Client: My target is large ribosomal subunit protein uL22: MIKKSEMTKKAIAHGKYIRGSASKVRRVLDQIRGKSYRDALIMLEFMPYRSTDPITKVLRSAVANAEHNLGMEPSSLVISSASADNGPVMKRFRPRAQGRAFSIKKQTCHISISVESAPNQTNTEAQN

The starting binder is a nanobody: QVQLQESGGGLVQAGGSLRLSCAASGSTSNIVSMGWYRQAPGKEREQVAGIYGRTRTKYADSVKGRFTISRDNDTVYLQMNSLKPEDTAVYYCAALSYNEYRPGIFEIYWGQGTQVTVSS

Where do they meet?

Consultant: At a mostly helical patch around target F46. Numbering is sequential along each chain, not by an antibody scheme. Binder S33, Y37, Y52, A94 and L96 surround that ring, while the CDR3 loop also reaches target Q31, I42, M43, M47 and Y49. Every structure and binding verdict here comes from prediction, not measurement.

Client: What does changing the binder by L96->V/I105->V do?

Consultant: L96 rests against target F46 and M47, and I105 against target Q31. The pair is predicted to be harmful, so the start remains our template, the best design so far. No reliable binding arrangement emerges; perhaps the shorter valines leave gaps.

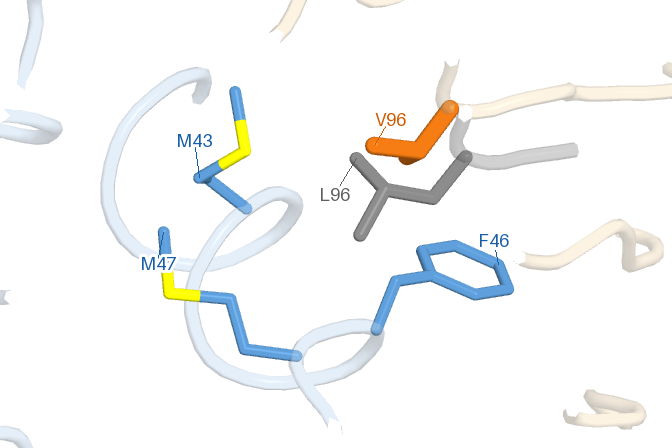
L96->V near target M43, F46 and M47, with the old side chain gray, the new orange and target residues blue. Throughout, dashed lines are the polar contacts of just the one model drawn; the description keeps to bonds found in a majority of the models.

Client: And F106->L?

Consultant: F106, in CDR3, hydrogen-bonds through its backbone to target Q31 and lies against target Q31, M43, M47 and Y49. The change is computed to be favorable and enters the template. Leucine keeps only the bond and packing with Q31, so the contacts don't explain the gain.

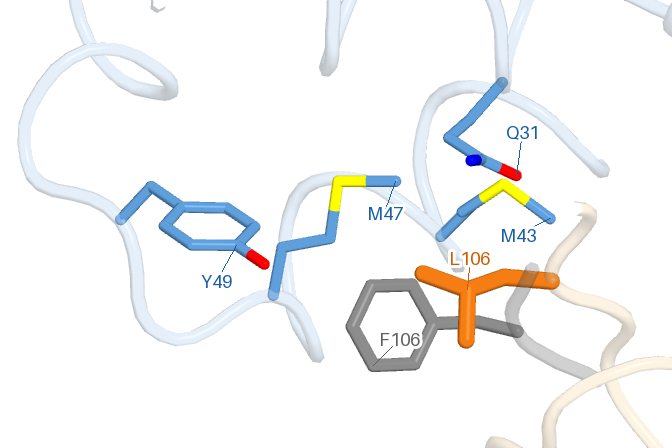
F106->L beside target Q31, M43, M47 and Y49.

Client: What about A94->K/E107->D?

Consultant: Both are in CDR3, where A94 sits against target F46 and E107 grazes target M43. This round is predicted to be very harmful and is dropped. The binder has no dependable placement, plausibly because a long, charged lysine fits poorly beside the ring, though the aspartate may contribute.

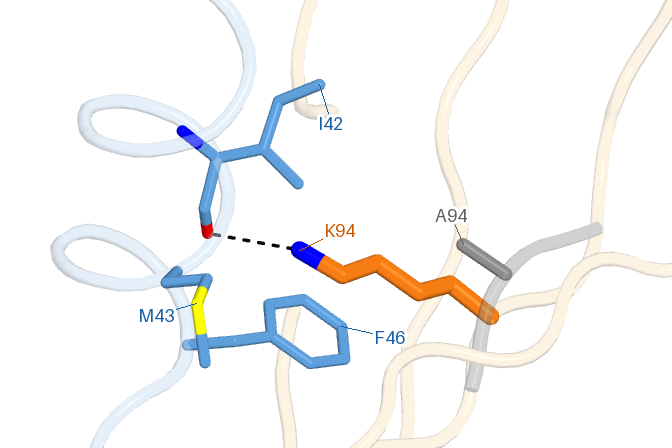
A94->K with target I42, M43 and F46.

Client: How does G104->D/I108->L fare?

Consultant: G104 makes a backbone hydrogen bond to target Q31, and I108 contacts target I42 and M43. The pair is predicted to be harmless but no better, so the template stands. Aspartate keeps the bond, which needs no particular side chain. L108 meets target I42 and F46, apparently trading one hydrophobic contact for another.

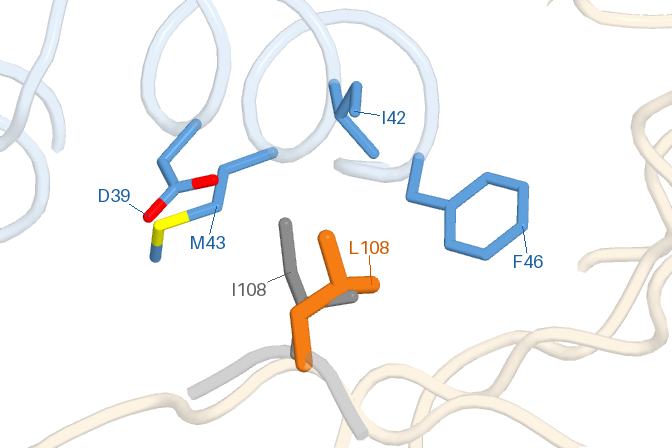
I108->L among target D39, I42, M43 and F46.

Client: Suppose we take S33->M/L106->T.

Consultant: S33, in CDR1, hydrogen-bonds to the backbone of target F46, while L106 bonds to and leans on target Q31. The result is computed to be strongly unfavorable and is discarded. No trustworthy complex forms. Methionine lacks serine's hydroxyl and threonine offers less nonpolar surface than leucine, so either could be responsible.

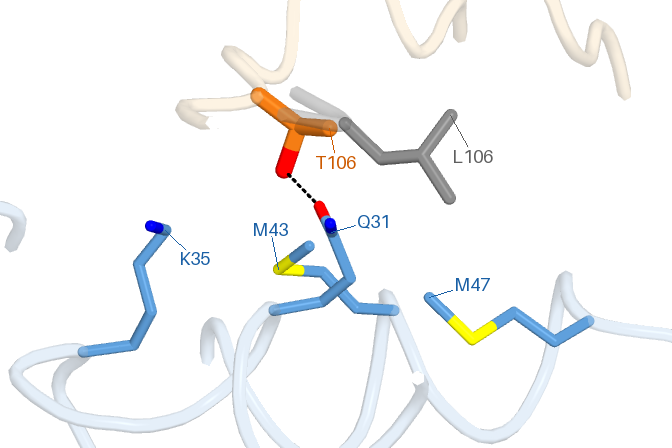
L106->T near target Q31, K35, M43 and M47.

Client: And Y98->F alone?

Consultant: Y98, in CDR3, only brushes target Y49. Removing its hydroxyl is computed to be neutral, and tyrosine stays. Phenylalanine makes the same light contact, and binder V32 gains one with target P48. The hydroxyl seems to matter little in this template.

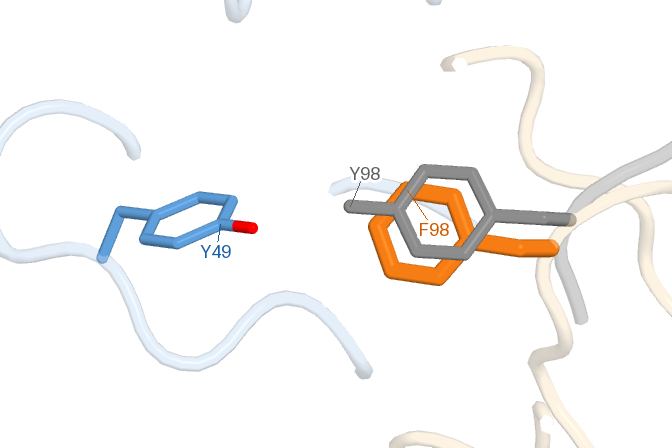
Y98->F beside target Y49.

Client: What happens with L96->M/I108->K?

Consultant: L96 nestles among target M43, F46 and M47, and I108 covers target I42 and M43. Together the changes are predicted to be very harmful, and neither is kept. The docking becomes uncertain. A charge on this hydrophobic patch is a likely cost, although methionine's effect can't be separated.

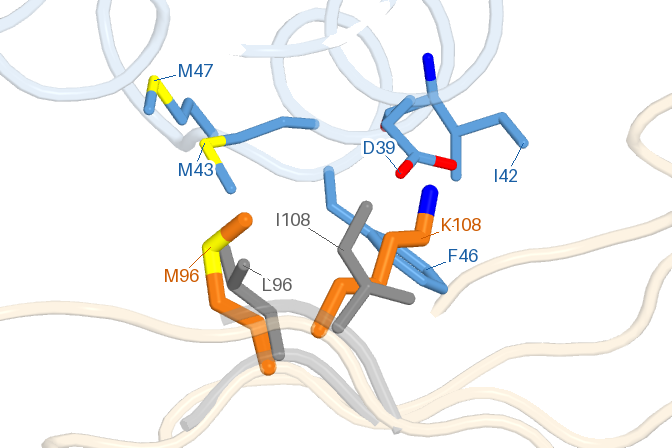
L96->M/I108->K laid onto the earlier design's pose, with target D39, I42, M43, F46 and M47.

Client: How about G35->L/Y98->I?

Consultant: G35, in CDR1, skims target F46, as Y98 does target Y49. This round is computed to be unfavorable, leaving the template as it is. There is no reliable structure to read, but leucine may need room that glycine doesn't.

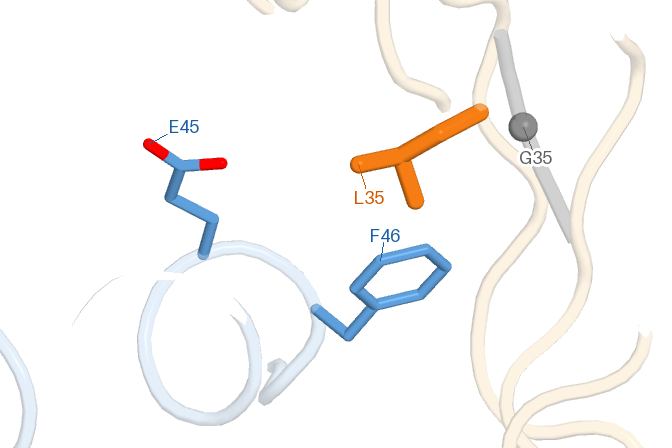
G35->L near target E45 and F46.

Client: And M34->L/A95->V?

Consultant: M34 in CDR1 and A95 in CDR3 each have marginal contact with target F46. The pair is predicted to be helpful, and both carry forward. Their own contacts stay marginal, but binder Y98 gains a hydrogen bond to target Y49 and L106 reaches target M47, while binder Y37 loses its bond to target E45. The benefit may be indirect, through how the loops sit.

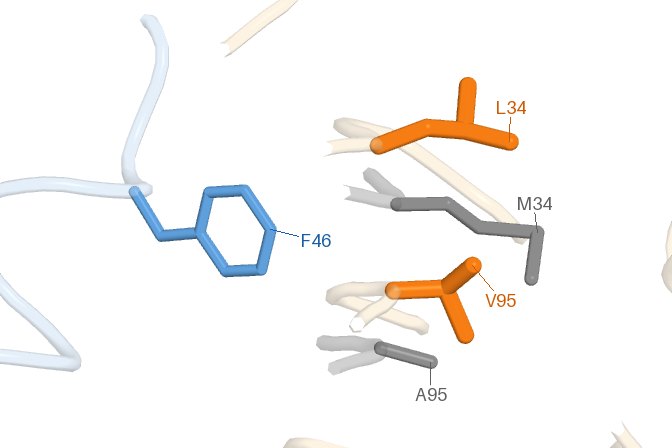
M34->L/A95->V with target F46.

Client: What does S33->W/L96->W give?

Consultant: S33 touches target F46 and bonds to its backbone; L96 contacts target M43, F46 and M47. The tryptophans are computed to be highly unfavorable and are left out. No convincing fit is found, probably because such large rings crowd the space F46 occupies.

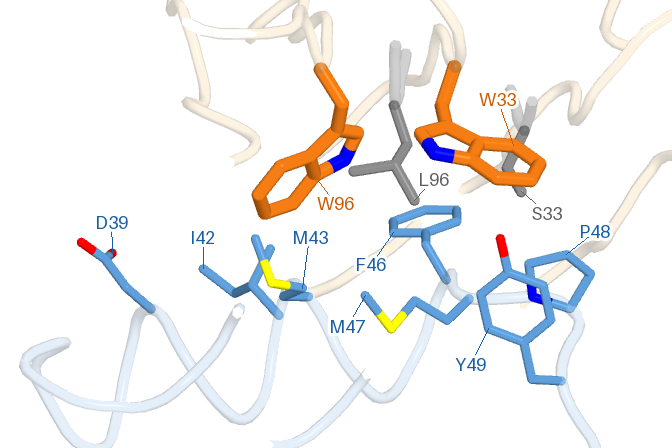
S33->W/L96->W with target D39, I42, M43, F46, M47, P48 and Y49.

Client: And Y98->M/G104->P?

Consultant: Y98 now hydrogen-bonds to target Y49, and G104's backbone to target Q31. This combination is predicted to be very harmful, so the template holds. Proline keeps the backbone bond, but methionine merely grazes Y49, and binder E44 loses its packing and salt bridge with target R38. Those losses, or proline's restriction of the loop, could account for it.

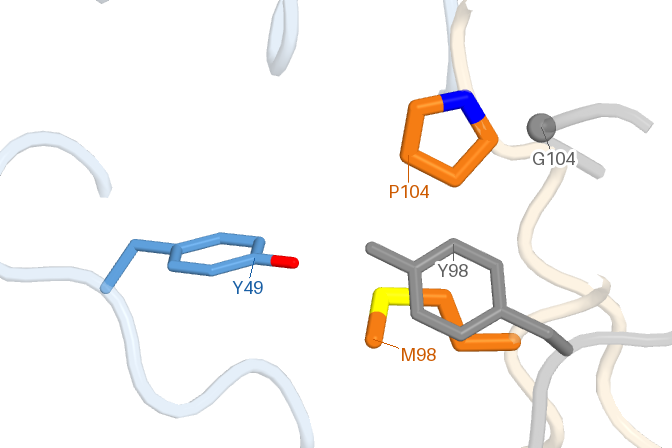
Y98->M/G104->P with target Y49.

Client: What of G53->S/G104->H?

Consultant: G53, in CDR2, lightly touches target P48, and G104 has its backbone bond to target Q31. These changes are computed to be favorable and join the template. Both contacts persist unchanged, leaving the gain unexplained.

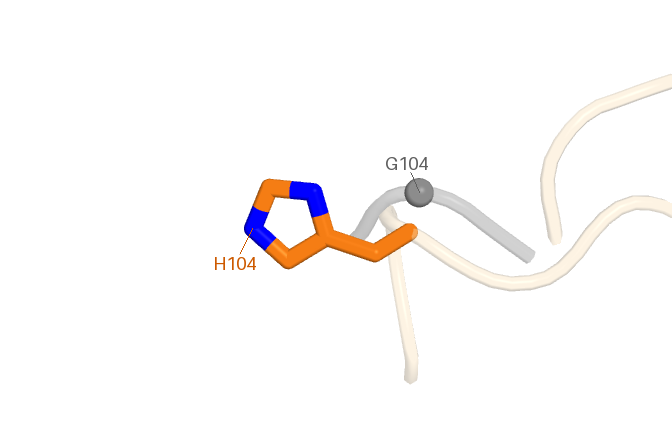
G104->H, with no target residue close enough to be drawn.

Client: How does Y98->W/I105->M do?

Consultant: In this template Y98 just brushes target Y49, and I105 target Q31. The round is predicted to be helpful, so both changes are adopted. W98 now skims target Q31 and Y49, and M105 target D30 and Q31. They may cover the edge of the site better, though the contacts are faint and neither earns separate credit.

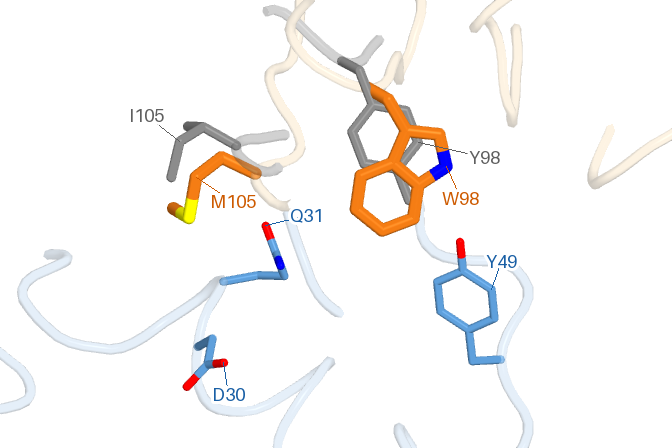
Y98->W/I105->M near target D30, Q31 and Y49.

Client: And A94->W/L96->N?

Consultant: A94 abuts target F46, and L96 lies against target M43, F46 and M47. The pair is computed to be severely unfavorable and is set aside. The binder can't be placed with confidence. Tryptophan may overfill a tight space, while asparagine puts a polar group against nonpolar neighbors.

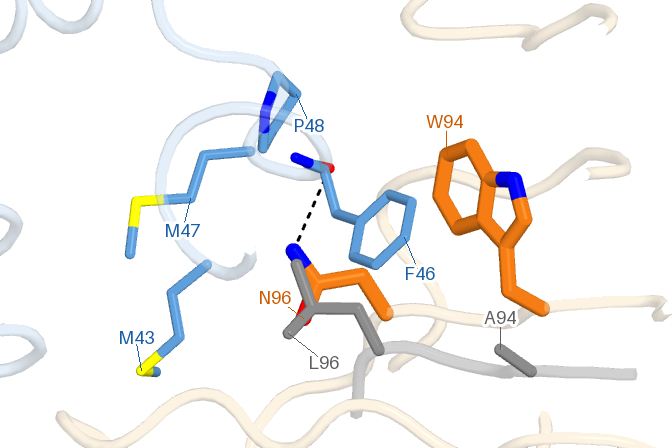
A94->W/L96->N among target M43, F46, M47 and P48.

Client: What about S33->N?

Consultant: S33 still touches target F46 and hydrogen-bonds to its backbone. Asparagine is predicted to be harmless, without a gain, so serine stays. Both interactions survive, and binder Y37 regains its bond to target E45. A compact polar residue seems to suit this spot, consistent with the poor rounds containing methionine or tryptophan here.

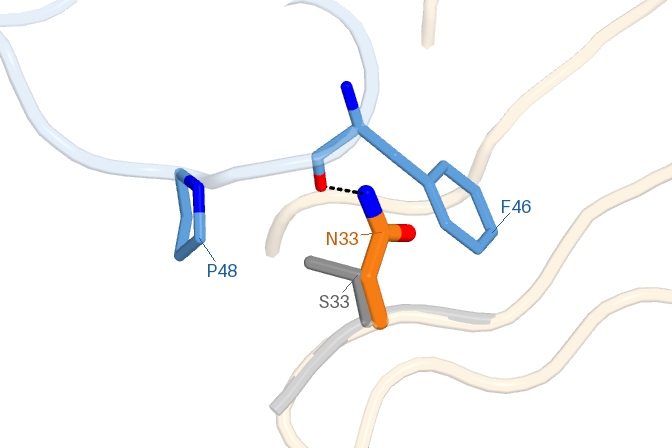
S33->N beside target F46 and P48.

Client: And V95->A/W98->R?

Consultant: V95 has slight contact with target F46, and W98 with target Q31 and Y49. This pair is predicted to be harmful and isn't retained. Alanine still grazes F46, but arginine finds no steady partner, although binder R56 gains packing against target P48. Losing either the aromatic ring or valine's possible support of the loop could matter.

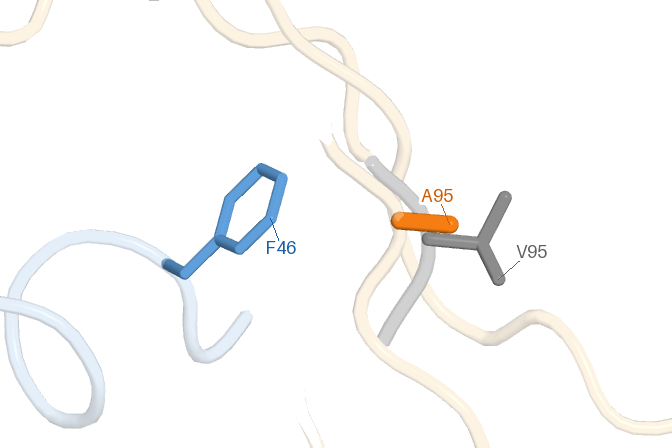
V95->A near target F46.

Client: Which design comes out best?

Consultant: The one carrying M34->L/G53->S/A95->V/Y98->W/G104->H/I105->M/F106->L. It is computed to be far more favorable than the start, with moderate confidence in its interface. Its sequence is: QVQLQESGGGLVQAGGSLRLSCAASGSTSNIVSLGWYRQAPGKEREQVAGIYSRTRTKYADSVKGRFTISRDNDTVYLQMNSLKPEDTAVYYCAVLSWNEYRPHMLEIYWGQGTQVTVSS

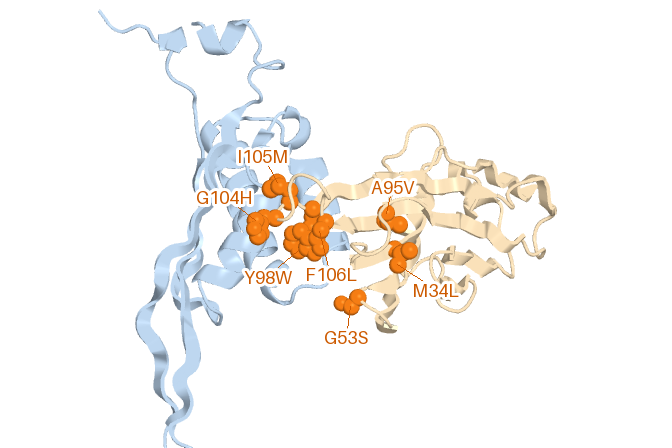
The whole final complex, target pale blue and binder pale orange, with side chains that differ from the start as orange spheres.

Client: So what does this target want from a binder?

Consultant: The predictions favor a snug, largely hydrophobic surround for target F46 and its neighbors I42, M43 and M47. On the binder, that means a small A94, leucine at 96, isoleucine or leucine at 108, and the aromatics Y37, Y52 and W110, which no round varies. Hydrogen bonds border this patch: serine or asparagine at 33, along with Y52 and R56, engages the target's backbone, while the binder's backbone at 104 and 106 holds target Q31.

They also favor leucine over phenylalanine at 106, the only gain traced to a single change. Binder L34 with V95, S53 with H104, and W98 with M105 are supported as pairs, and every round that removes the aromatic ring at 98 fares worse. The things to avoid appear to be bulk at 33, 35 or 94, lysine at 94 or 108, replacing L96, and proline at 104, though each warning rests on paired changes.